# A helical minibinder against cofilin/ADF from Monocercomonoides exilis

The starting design was a 65-residue minibinder that laid two helices against cofilin/ADF from Monocercomonoides exilis, a member of an actin-binding protein family. Nothing was measured in the lab: the structures were computed, and each effect was judged from the predicted interface.

Target sequence: MSYTTVGAIQVKNEEEVREVVADIKNDATETNFVVLGYEDGKSNCIQLVAKGTEGIAGVLPLMTPTFMGYAYIRVISGDAESRRPKFIFISFSGESVSLVKKGKMGTHVSSINTLFGYSHIQVQASLPSELDEADLMDKVKKASGADYDSGSNKGGYTSKVTEIKAEGSKAFSS

Starting binder: GMTSEEMYQRHLRKNEAEAAKLLAKLESGIHESEQAREAYERFYRETRASIKLLKKLIRKAKARQ

This is the structural model for those sequences.
Amino acid sequence: MSYTTVGAIQVKNEEEVREVVADIKNDATETNFVVLGYEDGKSNCIQLVAKGTEGIAGVLPLMTPTFMGYAYIRVISGDAESRRPKFIFISFSGESVSLVKKGKMGTHVSSINTLFGYSHIQVQASLPSELDEADLMDKVKKASGADYDSGSNKGGYTSKVTEIKAEGSKAFSS
Amino acid sequence: GMTSEEMYQRHLRKNEAEAAKLLAKLESGIHESEQAREAYERFYRETRASIKLLKKLIRKAKARQ
């Protein structure tokens, strides 16, 4: 067991985490998602929580009121002639996570991005209902722009976060 | 490596413990406010929904063995 500094965070068993991410980017592997979370009692230590082949459906059960962490998901999008792997980044902090922890988590996002690499969309959420698969796939299609030529979906383009949700009790009123 | 089943079972145990804590809180009837009570009910419901999904994923993982 080892801890490695990556920007603002420590990563438990970094080599294992990077191997999972490399698998996700490699179309020859079936691995298509990873979830990272914080080690109990440590606010800056990231660890592997789950990986698998279930895509978005494998991520959602982990997104509960007390969970805070990140997901990286490979999905296939596009019409029959241009089906391509696309990558989704999710930053999740459940409703019962304290404001202090939510604020600290925000300072870690860029460090997590150095672990995951490129993503076509980035989503910040506090409820699993914000991570509906059909909605996420629509956002991926919009970010790609590929469906416009086929007339099969909404036209347009986007290469960034399509929705960000900040928790209301974090208004910095005092 | 760690199997998806083992990872999901670990998380299932965590969520079952959290659901038990939430249920005890709701049964106590002692809450800071009506908004707090409503939040605990929502958290309990969401945690129970996660437990149901995790059990389903675990059954699928076992069936593939």

The binder's first helix ran beside a target strand at A50 and K51 and reached the loop residues D40 and T66. Its second helix crossed the target's P61 and P65 and met the loop carrying E95. Each step changed the best binder so far, called the parent sequence.

## The two helices against the target

Step 1 made H11N in the first helix, where histidine had rested against the target's L62 and F67. In complex with the target, this was predicted to be an affinity-enhancing change. Asparagine kept the L62 contact and hydrogen-bonded to the backbone of target V49, while binder R10 gained a bond to the L48 backbone and binder Y8 met target F33. A small amide probably suited the strand's exposed backbone groups. H11N was carried forward.

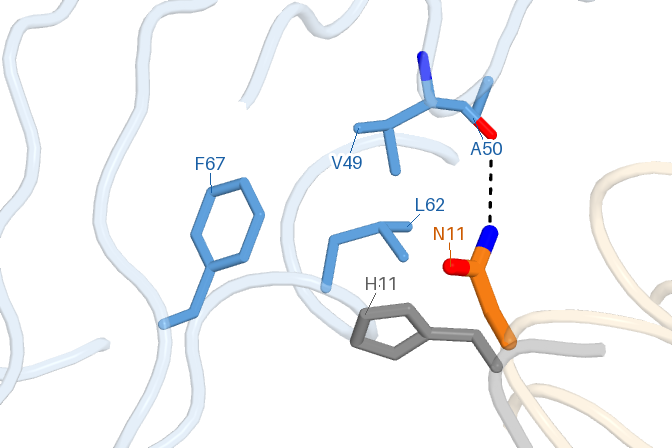
H11N, with the old side chain gray, the new one orange, and target residues V49, A50, L62 and F67 blue. Only one of the repeated predictions is pictured each time, with dashes for its possible hydrogen bonds; some don't hold up in repeat predictions, and the text doesn't count them.

Step 2 made L54E in the second helix, replacing a leucine that lay on the target's P61. As a result, much of the predicted affinity was lost. The glutamate found no lasting partner, and the binder sat differently. A charge was probably a poor substitute for a hydrocarbon side chain against the nonpolar proline ring.

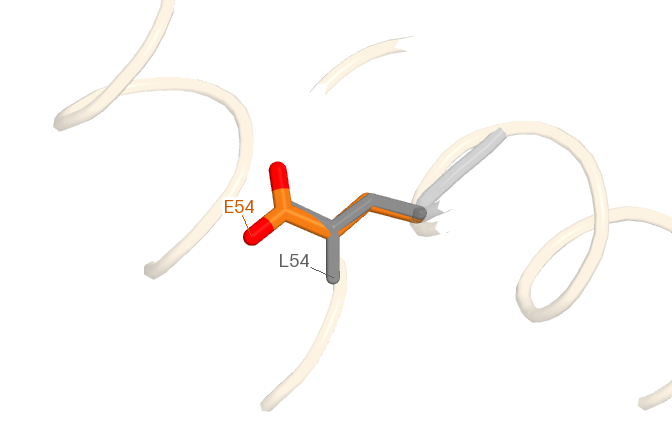
L54E, with the old binder laid onto the new pose and no target residue near enough to draw.

Step 3 tried M7F, where methionine lay along the target strand from L48 to K51. The model suggested that binding would be essentially untouched. Phenylalanine covered the same four residues, so this parent sequence apparently had room for a ring. The change was not kept.

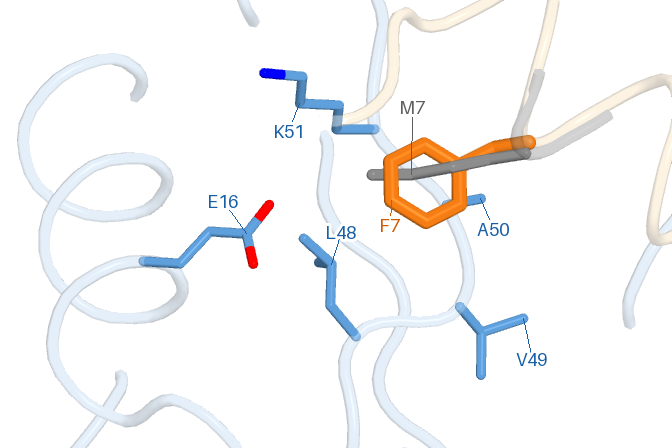
M7F beside target residues E16 and L48 to K51.

Step 4 made R42K, at an arginine that formed a salt bridge with the target's E95. Bearing this change, the binder was predicted to bind with about the same strength. Lysine preserved the bridge, suggesting that either positive side chain served, and binder R64 gained a hydrogen bond to target T53. The parent sequence stayed.

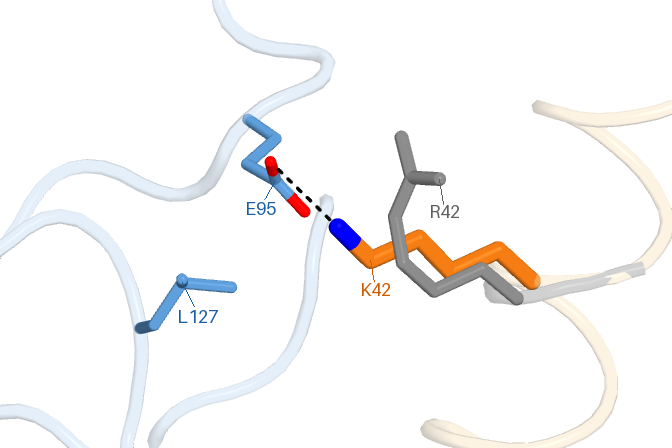
R42K with target residues E95 and L127.

Step 5 combined N11L/F43W. N11 had bonded to the target's V49 backbone and touched L62, while F43 lay against P65, E95 and S96. The pair was predicted to be strongly affinity-reducing. Tryptophan kept its neighbors and added a hydrogen bond to E95, but leucine could not bond to V49. Binder S4 also lost its bond to target K51, and M7 lost contact with L48 and V49. Loosening along the strand was a plausible cause, though neither change was tested alone.

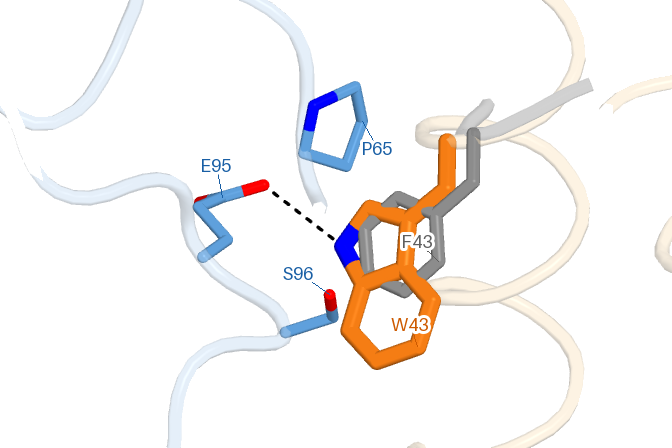
F43W with target residues P65, E95 and S96.

## The first helix near target F33

Step 6 made Y8H, at a tyrosine that touched the target's F33 and hydrogen-bonded to its E54. Predicted affinity was lost as a result. Histidine held no consistent contact, and the binder shifted. Its smaller, more polar ring probably covered the F33 surface less well.

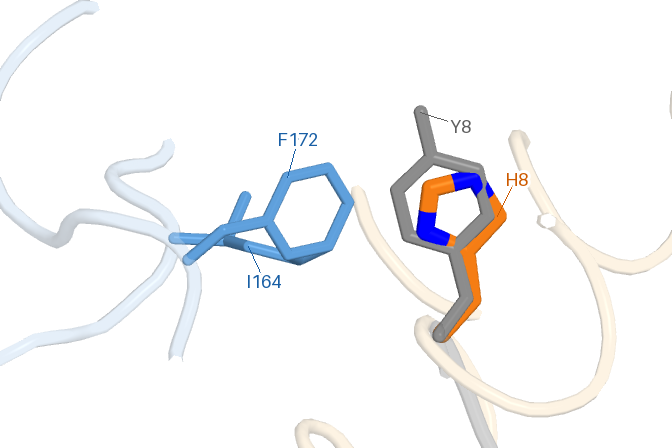
Y8H, with the old binder laid onto the new pose and target residues I164 and F172 drawn.

Step 7 paired G1S/Y8F, changing the same tyrosine and a terminal glycine that only grazed the target's E16. With these changes, the model indicated, binding would be improved. Serine still only grazed E16, while phenylalanine gave up the hydrogen bond and settled against target F33 and E54. A nonpolar six-membered ring may have been what this spot needed, although the two contributions were not separated. Both were carried forward alongside H11N.

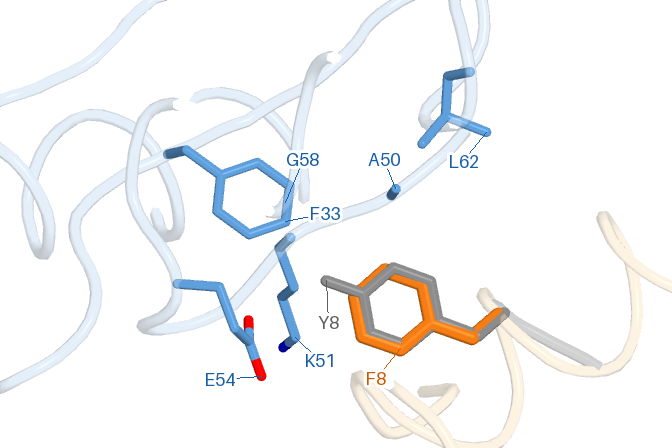
Y8F among target residues F33, A50, K51, E54, G58 and L62.

## The second helix across target P61 and P65

Step 8 made E46S, at a glutamate that touched the target's P65 and sat near the like charge of E95. The binder was expected to bind with roughly unchanged strength. Serine still reached P65, while binder E18 lost contact with target T66. Any repulsion from E95 was perhaps minor, and the change was not kept.

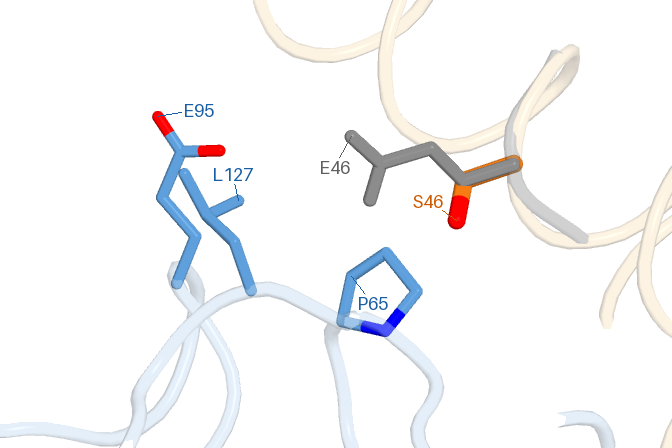
E46S with target residues P65, E95 and L127.

Step 9 combined R42F/L53F, replacing the arginine paired with the target's E95 and a leucine on its P61. The computed effect was a large reduction in affinity. The model could not place the binder reliably, so no new contacts could be read. Removing the positive charge or crowding the proline might each have contributed.

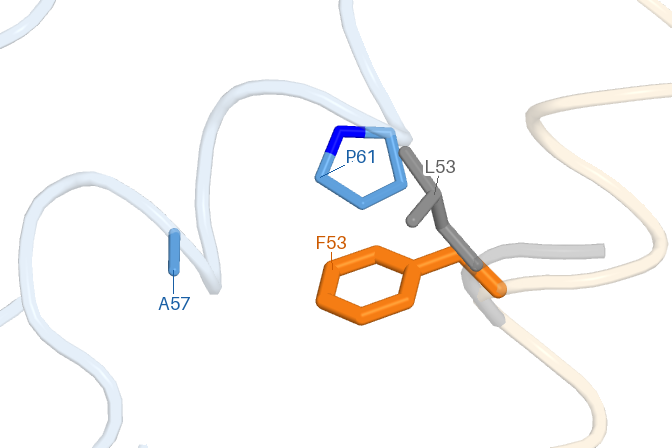
L53F with target residues A57 and P61.

Step 10 paired E46H/A61V, changing the glutamate by the target's P65 and a binder alanine with no regular partner. Predicted affinity was neither gained nor lost. Histidine bonded to the target's M63 backbone and touched T64, P65 and P128, valine brushed target E54, and binder R64 bonded to T53. The added contacts did not explain the flat result, and the parent sequence stood.

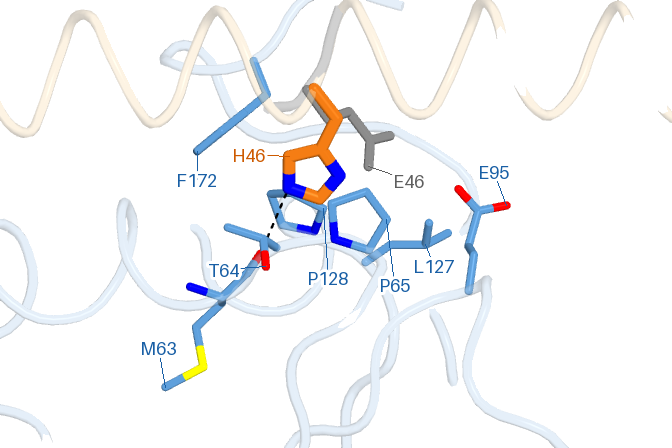
E46H among target residues M63, T64, P65, E95, L127, P128 and F172.

## The target strand and nearby loops

Step 11 combined M7F/K14R, changing the methionine along target L48 to K51 and the lysine that formed a salt bridge with D40. According to the model, binding would be compromised. Phenylalanine kept the strand contacts, but arginine hardly reached D40, and binder R10 lost a hydrogen bond to the V49 backbone. The weakened charge pairing may have mattered, but this step could not assign it to either change.

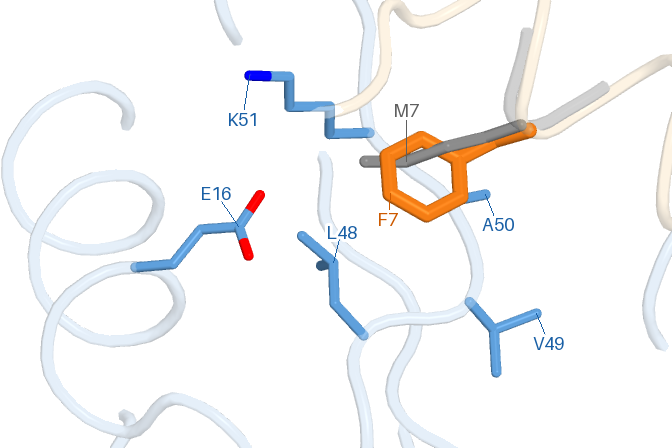
M7F, made together with K14R, beside target residues E16 and L48 to K51.

Step 12 made M7F alone, again replacing the methionine along the strand. This binder was predicted to bind far less strongly. The ring touched the same four target residues, yet R10 lost its bond to V49 and K14 its bridge to D40. The parent sequence had acquired G1S/Y8F since step 3, so tolerance for the ring apparently depended on its surroundings. The contacts did not explain why the loss was smaller with K14R present.

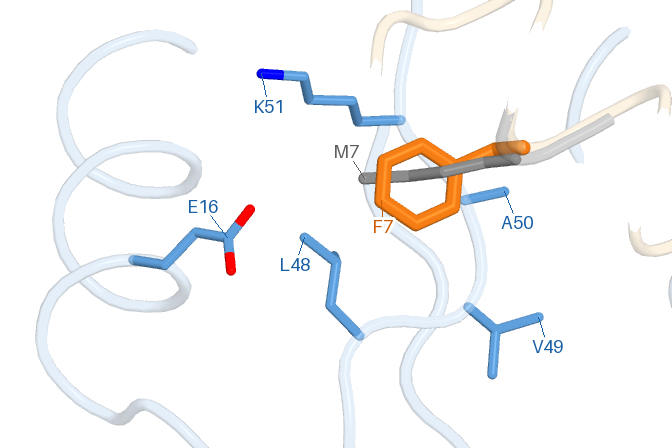
M7F alone, beside target residues E16 and L48 to K51.

Step 13 tried M7L at that same strand-facing methionine. It was predicted to be an affinity-neutral change. Leucine kept all four neighbors, and the backbone of binder M2 gained a bond to target K51. R10 again lost its V49 bond, suggesting that this bond was dispensable and that an aliphatic side chain fitted here more easily than a ring. Methionine was retained.

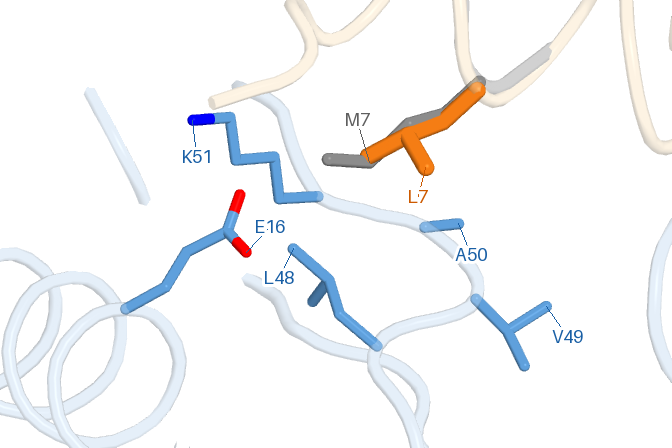
M7L beside target residues E16 and L48 to K51.

Step 14 paired S4T/E46H. S4 had lain against the target's K51 and bonded to its backbone, while E46 touched P65 near E95. Some computed affinity was lost. Threonine kept the hydrogen bond but not the close fit against K51, and histidine repeated its contacts from step 10. Since that earlier pair was neutral, the branched threonine was the likelier cause, though it was never tested alone.

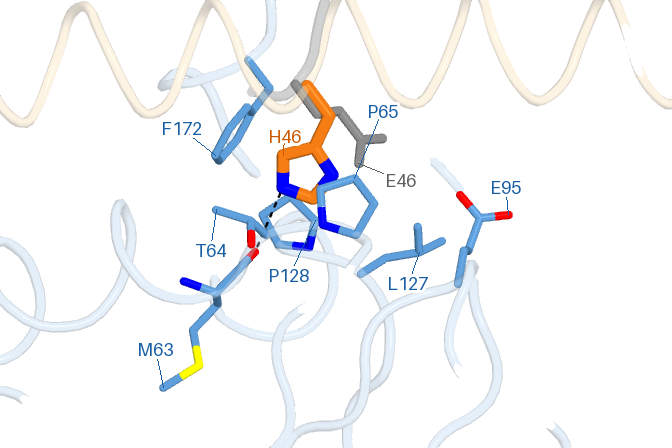
E46H, made together with S4T, among target residues M63, T64, P65, E95, L127, P128 and F172.

Step 15 made E18L, at a glutamate resting on the target's T66. The prediction was that binding would be weakened. Leucine still touched T66, but the bridge from binder K14 to target D40 disappeared. E18 lay one helical turn from K14 and may have helped position the lysine.

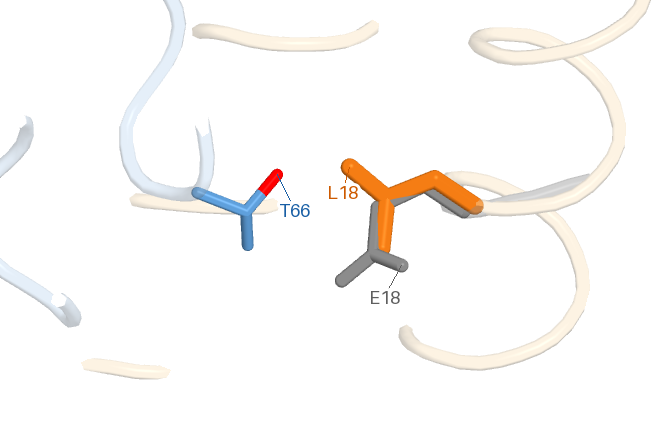
E18L with target residue T66.

## Around target F33 and P61

Step 16 combined F8V/L53V, replacing the ring against target F33 and E54 and a leucine on P61. The binder was predicted to bind much less strongly, and no dependable placement emerged. Valine is shorter than either original residue and less favorable in helices, so both contacts may have suffered.

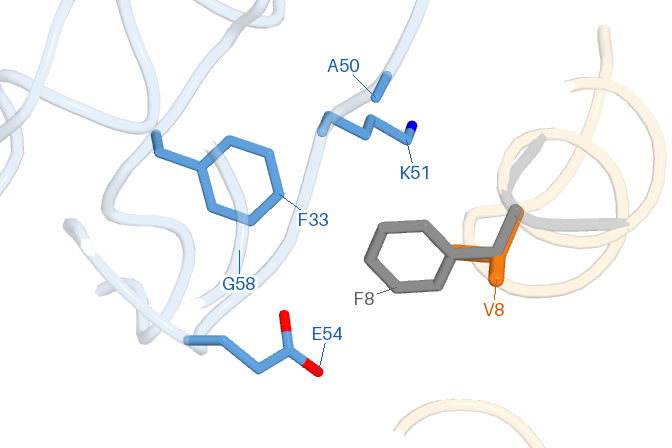
F8V, with the variant laid onto the earlier design's pose and target residues F33, A50, K51, E54 and G58 drawn.

Step 17 combined M7F/F8N, changing the methionine along the target strand and the neighboring ring on F33. The pair was computed to be sharply affinity-reducing, and the binder's position was uncertain. M7F alone had already done poorly in this parent sequence, so the effect of a small polar residue at position 8 could not be singled out.

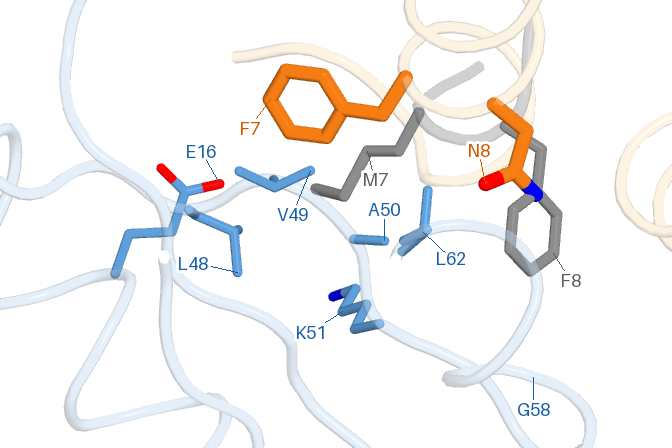
M7F/F8N among target residues E16, L48 to K51, G58 and L62.

Step 18 paired S1N/S50T. S1 had just skimmed the target's E16, whereas S50 sat against P61 and bonded to its backbone. A great deal of predicted affinity was lost, and the model found no trustworthy arrangement. Threonine's extra methyl group may have crowded the proline, but that remained a guess with two changes present.

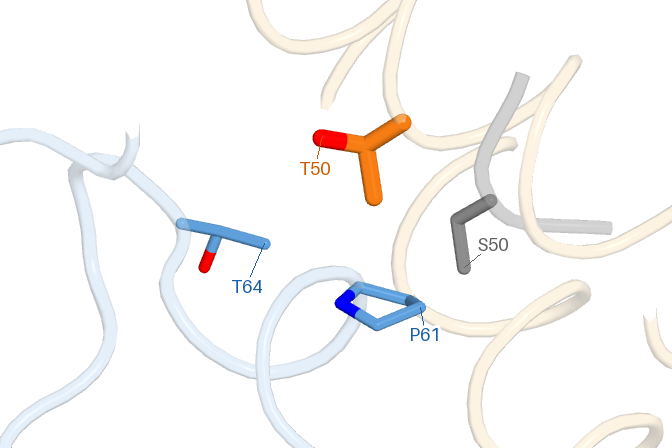
S50T with target residues P61 and T64.

## The whole interface

The best design was the one from step 7, carrying G1S/Y8F/H11N. It was predicted to bind far better than the starting design, with a confidently modelled interface.

Best binder: SMTSEEMFQRNLRKNEAEAAKLLAKLESGIHESEQAREAYERFYRETRASIKLLKKLIRKAKARQ

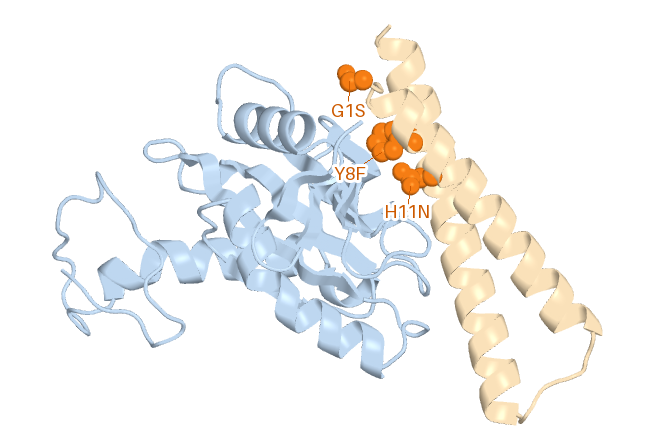
The whole final complex, with the target pale blue, the binder pale orange, and side chains that differ from the start as orange spheres.

Along the target's L48 to K51 strand, the predictions favored backbone hydrogen bonding from binder S4, R10 and N11, with methionine or leucine at position 7. Beside these, they favored phenylalanine at 8 against target F33, and K14 paired with target D40, perhaps supported by E18.

On the second helix, the favored design placed a small serine at 50 and leucines at 53 and 54 against target P61. F43 lay on P65, and either arginine or lysine at 42 could pair with E95. Position 46 was permissive, and extra contacts there brought no predicted gain.

The predictions argued against glutamate at 54, histidine at 8, leucine at 18, and phenylalanine at 7 once G1S/Y8F was present. Threonine at 4 or 50, leucine at 11, and valine or phenylalanine at 53 also called for caution, though that evidence came only from paired changes.